Target, the sulfur carrier protein ThiS from bacteria: MRVKINGKQEEVQETTLLDLLKAKKIEPRMVTVELNAKMVDRSSLDQTRIQEGDEIEFLFFMGGGSGTELF
Starting binder, a designed minibinder of 80 residues: NIYEIFEELAKKYSGKALYLLFIIYKKMLKYQKKGVPTKEILENLKIMAKQMKDAFPDNPDIVELAEEMIKMLEEELKKQ

Predicted structure:
Amino acid sequence: MRVKINGKQEEVQETTLLDLLKAKKIEPRMVTVELNAKMVDRSSLDQTRIQEGDEIEFLFFMGGGSGTELF
Amino acid sequence: NIYEIFEELAKKYSGKALYLLFIIYKKMLKYQKKGVPTKEILENLKIMAKQMKDAFPDNPDIVELAEEMIKMLEEELKKQ
């Protein structure tokens, strides 16, 4: 399915936000995740499904995330 | 109001805590620009503050900032 991640269109195979983080090797404790401008609680990542055309934002607390607004 | 939360906290914190406060402030501004309803903005910011605390459990300034921010956001949510 095609989704927008940090402003960039991507083709992804994963169906949940947790699986997407795992595929990208991103530690859930060090990132906030938004789905369509709604912050997703870390405890809900495994239950939050991704749909075609979704907008996903990762914001890393320690900088270095692609397309993030960190300093 | 929501701006007063950030103004008050910015006076009390420095260093890494102030940097993280500024990151959360910038996210709040983006939500407002996108037209996100105020109640949803406050709920989003509360989740961010909780996760900031969990990311830096050994930094007392960050933990204190997060706990105070959550309290102030909850108080503001009661007004919605």

ThiS is a small protein that carries sulfur for the synthesis of thiamine. The binder meets it mainly through two helices and the loop that follows the second. Everything told here is computed, not measured: the complexes are models, and each change in binding reflects how a structure prediction model rated the interface of that variant.

In the starting model, the binder's helix 2 ran past E34, a strand residue of the target, and on toward the target's C-terminal tail. Y31 hydrogen-bonded to E34 and lay against it, while K27 formed a salt bridge with the same residue. Farther along, I23 touched the target's L59, L70 and F71, and Y19 also reached F71. Helix 3 covered a different patch. There N44 hydrogen-bonded to the backbone of A37 and M39, and I47 and M48 rested against M39. Q51 and M52 lay on F61, a loop residue, and D54 paired with R42, which sits in a short helix. A55 and F56, at the end of this stretch, both touched M30 and F61, and F56 reached M62 as well. The site therefore mixes greasy loop residues (M30, M39, F61) with charged ones (E34, R42).

## Round 1: A to L at position 55

A55 sits near the end of the binder's helix 3, where its small side chain touched the target's M30 and F61. The substitution kept the position apolar but made it considerably larger. It was predicted to destabilize the complex, so the starting design remained the working design. The model gave no reliable placement for L55, so its new contacts cannot be read. A likely reason is size: leucine may need more room than alanine's place against M30 and F61 allows.

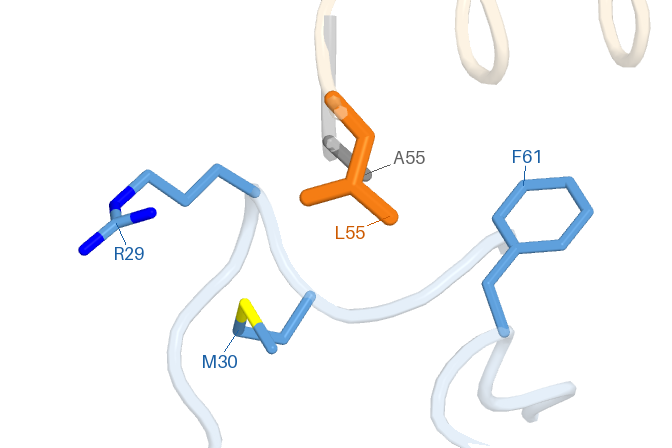
Close-up of A to L at position 55, with the old side chain in gray, the new one in orange and the target's R29, M30 and F61 in blue. In every panel, a dashed line is a polar contact in that particular model; the text counts only contacts that most of the models share.

## Round 2: F to I at position 22

F22 is in the binder's helix 2, next to I23 in sequence, but it had no lasting contact with the target. The substitution exchanged an aromatic side chain for a smaller, branched one. Predicted stability stayed about the same, and the working design was kept. I22 made no lasting contact either. D54 no longer lay as closely along the target's R42, a small shift far from the edit. With neither side chain engaged, a near-neutral result is unsurprising.

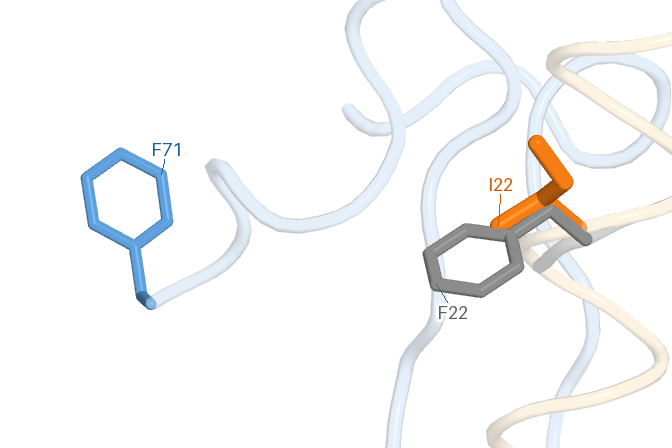
Close-up of F to I at position 22, with the target's F71.

## Round 3: K to L at position 16

K16, at the start of the binder's helix 2, only brushed the target's M62. Replacing it with leucine removed a positive charge and offered a greasy side chain to a greasy neighbor. The complex was predicted to be neither stabilized nor destabilized to any real degree, and the working design did not change. L16 grazed M62 just as lightly as the lysine had. Matching polarity probably counts for little when the side chain hardly reaches its neighbor.

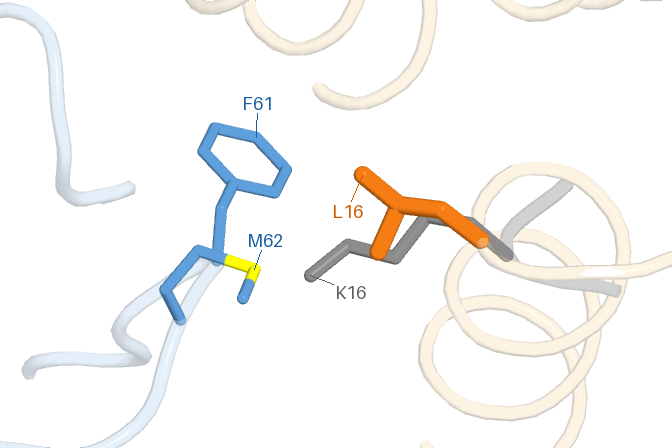
Close-up of K to L at position 16, with the target's F61 and M62.

## Round 4: D to E at position 54

D54, on the binder's helix 3, lay along the target's R42 and formed a salt bridge with it. Glutamate carries the same negative charge on a side chain longer by one carbon. This substitution was predicted to stabilize the complex, and E54 was carried into the working design. The salt bridge and the packing against R42 both remained, and the backbone of E54 gained a hydrogen bond to the target's R29. The extra length may let the acid meet R42 more comfortably while keeping the charge that arginine calls for.

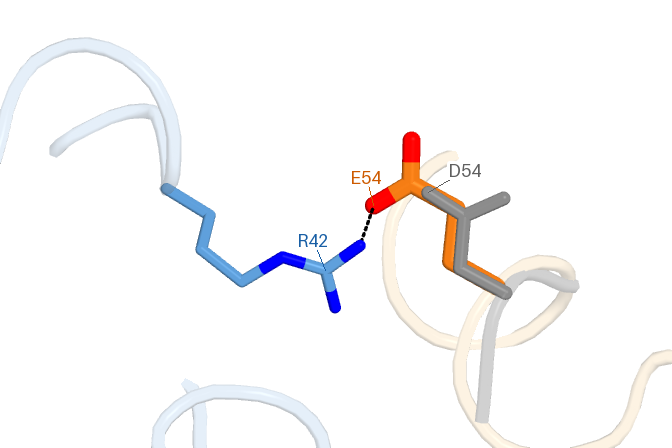
Close-up of D to E at position 54, with the target's R42.

## Round 5: Y to D at position 31

Y31, in the binder's helix 2, hydrogen-bonded to the target's E34 and rested against it. Aspartate is smaller, has no aromatic ring and is negatively charged. The change was predicted to destabilize the complex strongly, and Y31 stayed. No dependable position emerged for D31, so nothing can be said of what it touches. The likely cause is the loss of tyrosine's ring and hydroxyl, made worse by setting one acid near another.

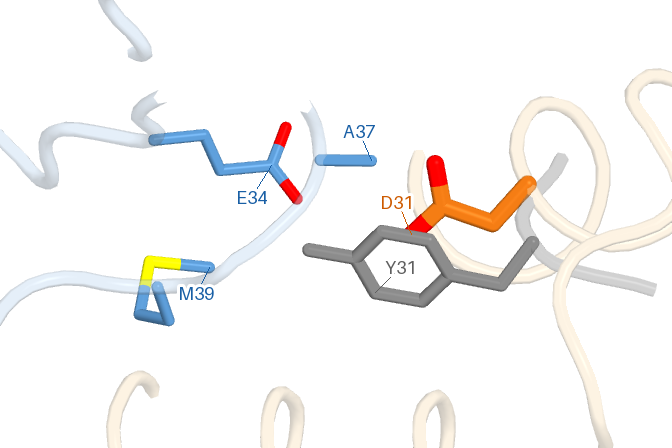
Close-up of Y to D at position 31, with the target's E34, A37 and M39.

## Round 6: I to D at position 47

I47 lies on the binder's helix 3, where it rested against the target's M39. The substitution put a charged side chain in place of a greasy one. It was predicted to destabilize the complex, and the working design kept I47. The model did not place D47 with confidence. Aspartate would have to give up water to sit against methionine, with nothing there to repay it, which probably explains the loss.

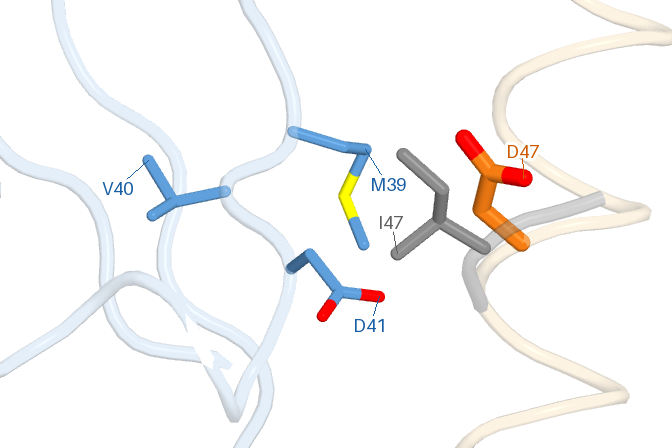
Close-up of I to D at position 47, with the target's M39, V40 and D41.

## Round 7: K to T at position 16

This round returned to K16, which in the working design had no lasting contact with the target. Threonine is shorter and uncharged. Predicted stability was again essentially unchanged, and the lysine was retained. T16 touched nothing steadily. Elsewhere, the binder's I23 moved against the target's L70 and K26 against F71, while the backbone hydrogen bond from E54 to R29 disappeared. As with leucine, the side chain at position 16 seems too remote to matter much.

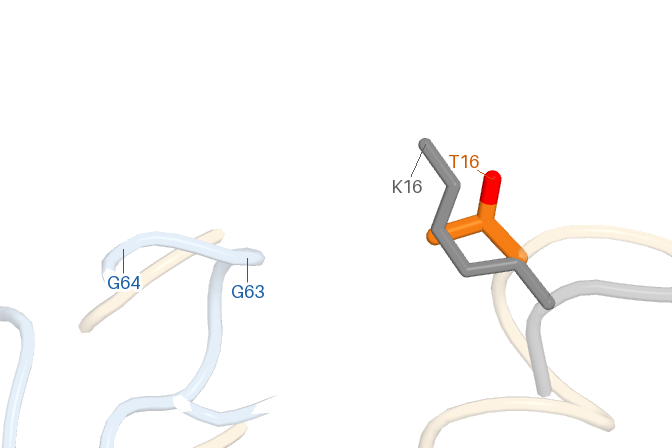
Close-up of K to T at position 16, with the target's G63 and G64.

## Round 8: positions 31, 44, 47 and 54

Four substitutions came together: Y to E at position 31, N to Y at 44, I to H at 47 and E to W at 54. All four replaced residues in contact with the target. Y31 held E34, N44 hydrogen-bonded to the backbone of A37 and M39 and lay against K38 and M39, I47 covered M39, and E54 paired with R42.

The combination was predicted to destabilize the complex strongly, and none of it was carried forward. No new contacts could be read with confidence. Tryptophan cannot replace the charge that E54 offers R42, and glutamate at 31 again sets an acid near E34. Either could have contributed, but the round does not separate the four.

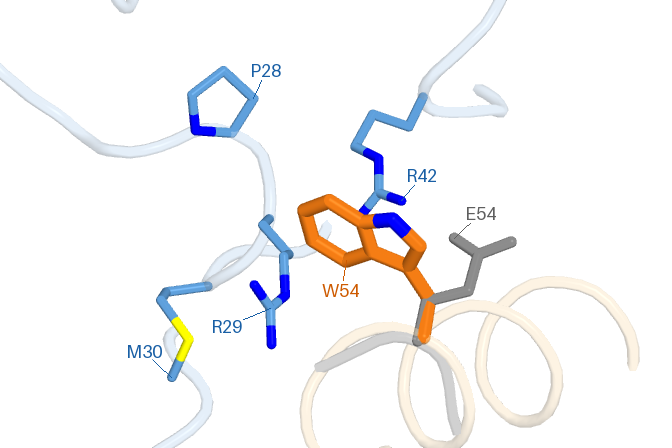
Close-up of E to W at position 54, laid onto the earlier design's pose, with the target's P28, R29, M30 and R42.

## Round 9: positions 16, 30, 31 and 54

Here K became E at position 16, K became R at 30, Y became L at 31 and E became D at 54. K16 and K30 had no lasting contact with the target. Y31 was bonded to E34, and E54 to R42. The last substitution restored the starting residue.

Together they were predicted to destabilize the complex by a wide margin, so the working design stood. The model offered no trustworthy placement for the new side chains. Leucine avoids the repulsion an acid would meet at E34, yet it cannot form tyrosine's hydrogen bond. That is a plausible contributor, though not an isolated one.

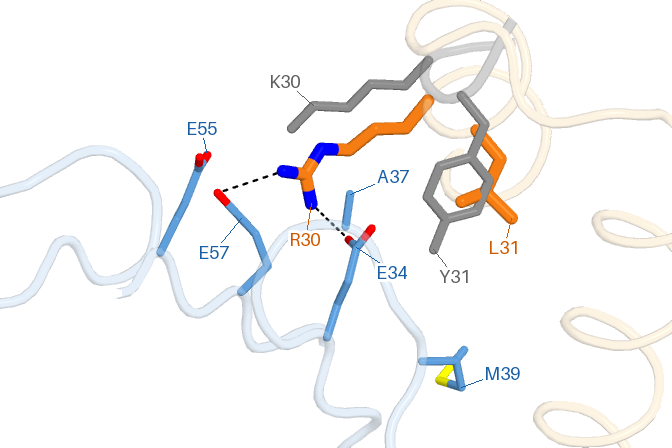
Close-up of Y to L at position 31 and K to R at position 30, with the target's E34, A37, M39, E55 and E57.

## Round 10: positions 19, 27, 47 and 57

The substitutions were Y to L at position 19, K to H at 27, I to F at 47 and P to D at 57. Y19 no longer had a steady contact in the working design. K27 rested against the target's E34 and made salt bridges with E34 and E57, I47 lay on M39, and P57, in the loop after helix 3, just grazed R29.

The set was predicted to be strongly destabilizing and was dropped. None of the new side chains could be placed reliably. Histidine is often uncharged near neutral pH, so trading away K27 may have weakened the pairing with the acids. Phenylalanine at 47 is still greasy, and its own effect is unknown.

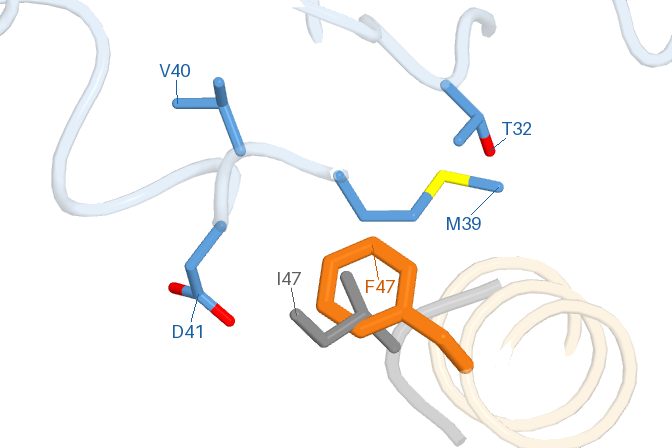
Close-up of I to F at position 47, with the target's T32, M39, V40 and D41.

## Round 11: positions 16, 27, 32 and 54

This time K became P at position 16, K became A at 27, Q became K at 32 and E became D at 54. K16 and Q32 had no steady partner on the target, whereas K27 was paired with E34 and E57, and E54 with R42.

A large predicted destabilization followed, and the working design was left as it was. Again the new contacts were unreadable. Alanine removes K27's charge altogether, and proline fits poorly within a helix, so either may have done harm. The share of each cannot be known from this combination.

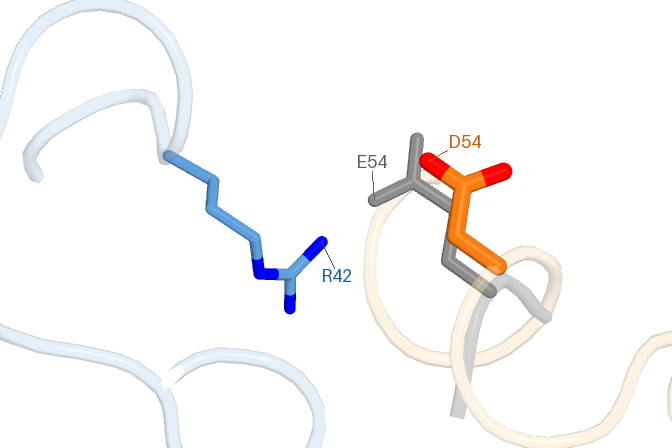
Close-up of E to D at position 54, with the target's R42.

## Round 12: A to D at position 55

A55 was still touching the target's M30 and F61. Aspartate is only moderately larger than alanine, but it is charged. The substitution was predicted to destabilize the complex, and alanine stayed. D55 did form a salt bridge with R42, and Q51 gained a hydrogen bond to T32. In exchange, the contacts of position 55 with M30 and F61 were lost, as were K27's packing against E34 and the backbone hydrogen bond from E54 to R29. A charge is probably a poor match for M30 and F61, and R42 already had an acidic partner in E54.

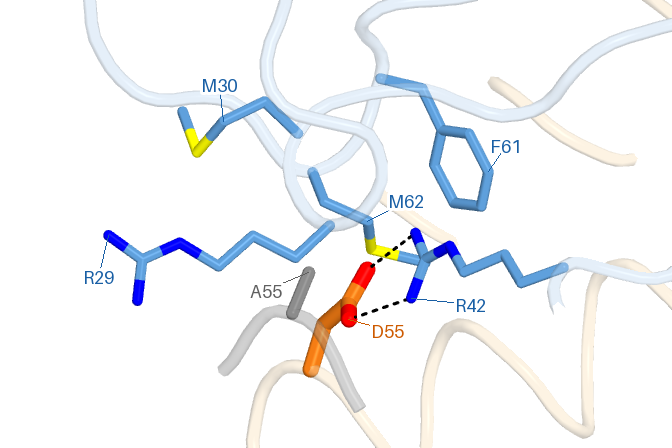
Close-up of A to D at position 55, with the target's R29, M30, R42, F61 and M62.

## Round 13: Q to H at position 51

Q51, in the middle of the binder's helix 3, lay against the target's F61. Histidine is also polar, but it carries an aromatic ring. The substitution was predicted to stabilize the complex strongly, and H51 joined the working design. Its side chain hydrogen-bonded to T32 and to the backbone of R42, while resting against T32, D41, R42 and F61. K27 shifted its packing from E34 to M39, and E54 lost its backbone hydrogen bond to R29. Histidine probably suits this spot because one compact side chain can both hydrogen-bond and lie against an aromatic neighbor.

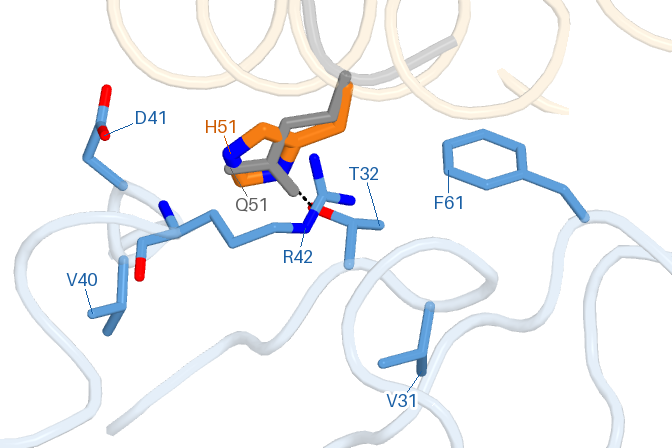
Close-up of Q to H at position 51, with the target's V31, T32, V40, D41, R42 and F61.

## Round 14: positions 23, 36, 48 and 71

The substitutions were I to M at position 23, V to L at 36, M to L at 48 and K to R at 71. I23 now barely met the target's E69. V36, in the loop between helices 2 and 3, and K71, in helix 4, had no steady contact. M48, on helix 3, rested against M39.

The group was predicted to stabilize the complex, and all four entered the working design. L36 now touched A37, and L48 reached T32 and F61 as well as M39. M23 and R71 made no lasting contact. The added greasy contact at 36 and 48 is the likeliest source of the gain, but neither substitution was tested alone.

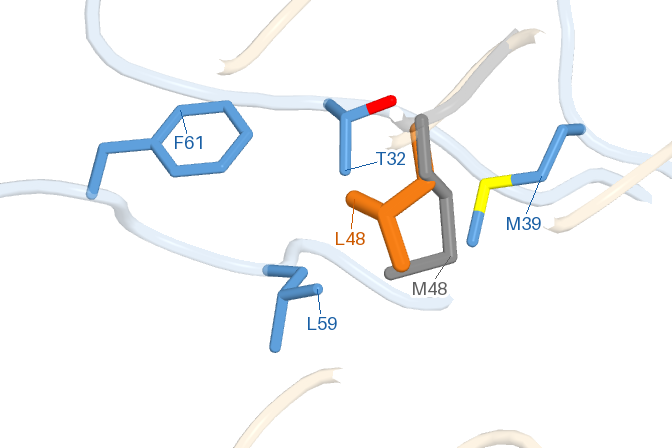
Close-up of M to L at position 48, with the target's T32, M39, L59 and F61.

## Round 15: E to Q at position 40

E40 is at the beginning of the binder's helix 3 and had no steady contact with the target. Glutamine has nearly the same shape without the charge. The complex was predicted to be about as stable as before, and E40 was kept. Q40 skimmed A37 and K38, while K27 lost its packing against M39. Such light contact probably adds little.

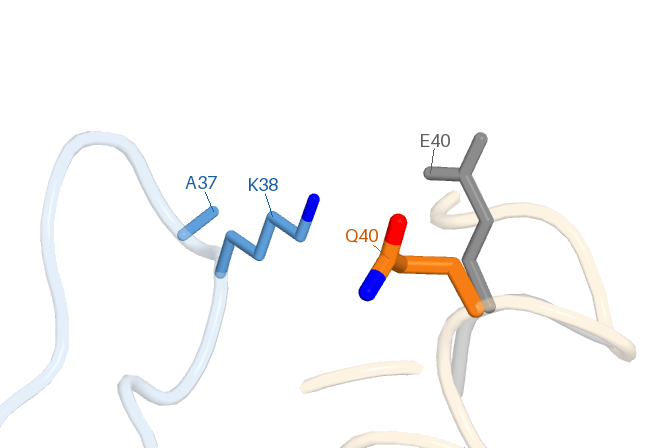
Close-up of E to Q at position 40, with the target's A37 and K38.

## Round 16: positions 16, 27, 50 and 52

K became M at positions 16 and 27, K became P at 50, and M became H at 52. K16 had no steady contact. K27 formed a salt bridge with the target's E34 and lay against M39, K50 formed one with D41, and M52 rested on F61.

The combination was predicted to destabilize the complex strongly, and it was not adopted. The model found no dependable placement for the new residues. The loss of lysine's charge at 27 and 50, together with a proline inside helix 3, may account for much of this, but the effects remain entangled.

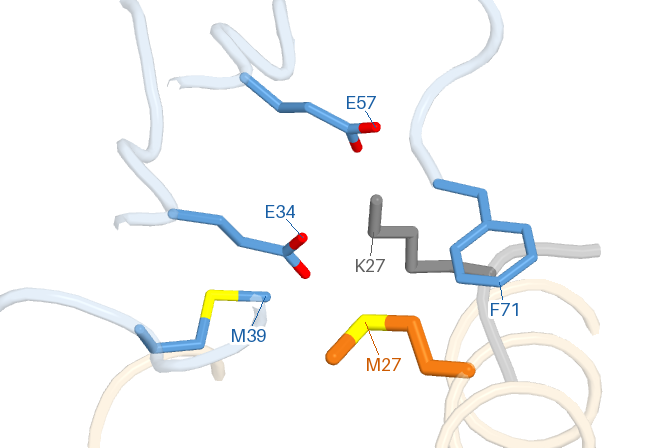
Close-up of K to M at position 27, with the target's E34, M39, E57 and F71.

## The final design

The best design overall was the one reached in round 14. It differs from the start by I to M at position 23, V to L at 36, M to L at 48, Q to H at 51, D to E at 54 and K to R at 71, and it is predicted to form a far more stable complex than the starting design.

Final binder: NIYEIFEELAKKYSGKALYLLFMIYKKMLKYQKKGLPTKEILENLKILAKHMKEAFPDNPDIVELAEEMIRMLEEELKKQ

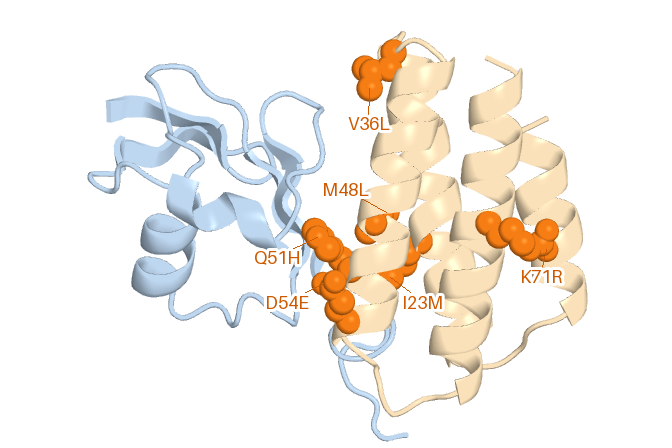
The whole final complex, with the target in pale blue, the binder in pale orange and the side chains that differ from the start as orange spheres.

## What this target wants from a binder

The predictions favor a binder whose helix 3 does most of the work. At its center, position 51 favors histidine, which joins T32, the backbone of R42 and the face of F61. Around it, M52 and F56 also cover F61, and L48 spans T32, M39 and F61. Position 55 favors a small, apolar residue: both leucine and aspartate were predicted to do worse there. Position 47 favors a greasy side chain against M39, and a charge there was predicted to be harmful. At 44, asparagine suits the exposed backbone of A37 and M39, though its only replacement was tested in company.

The charged target residues call for opposite charges. An acid at position 54 answers R42, with glutamate predicted to serve better than aspartate in the one direct comparison. Lysines at 27 and 50 answer E34 and D41, but their replacements were tried only in combinations. Tyrosine at 31 appears to matter greatly beside E34. Aspartate alone was predicted to be strongly harmful there, and the sets containing glutamate or leucine fared no better.

Leucine at 36, beside A37, is promising but unproven on its own. Positions 16, 22 and 40 tolerated the single substitutions tried, so they offer little to gain at the interface. What the predictions advise against is an acid near E34, a charge set against M39 or F61, and extra bulk at position 55. Proline within the helices is also best avoided on general grounds, though no round tested it alone.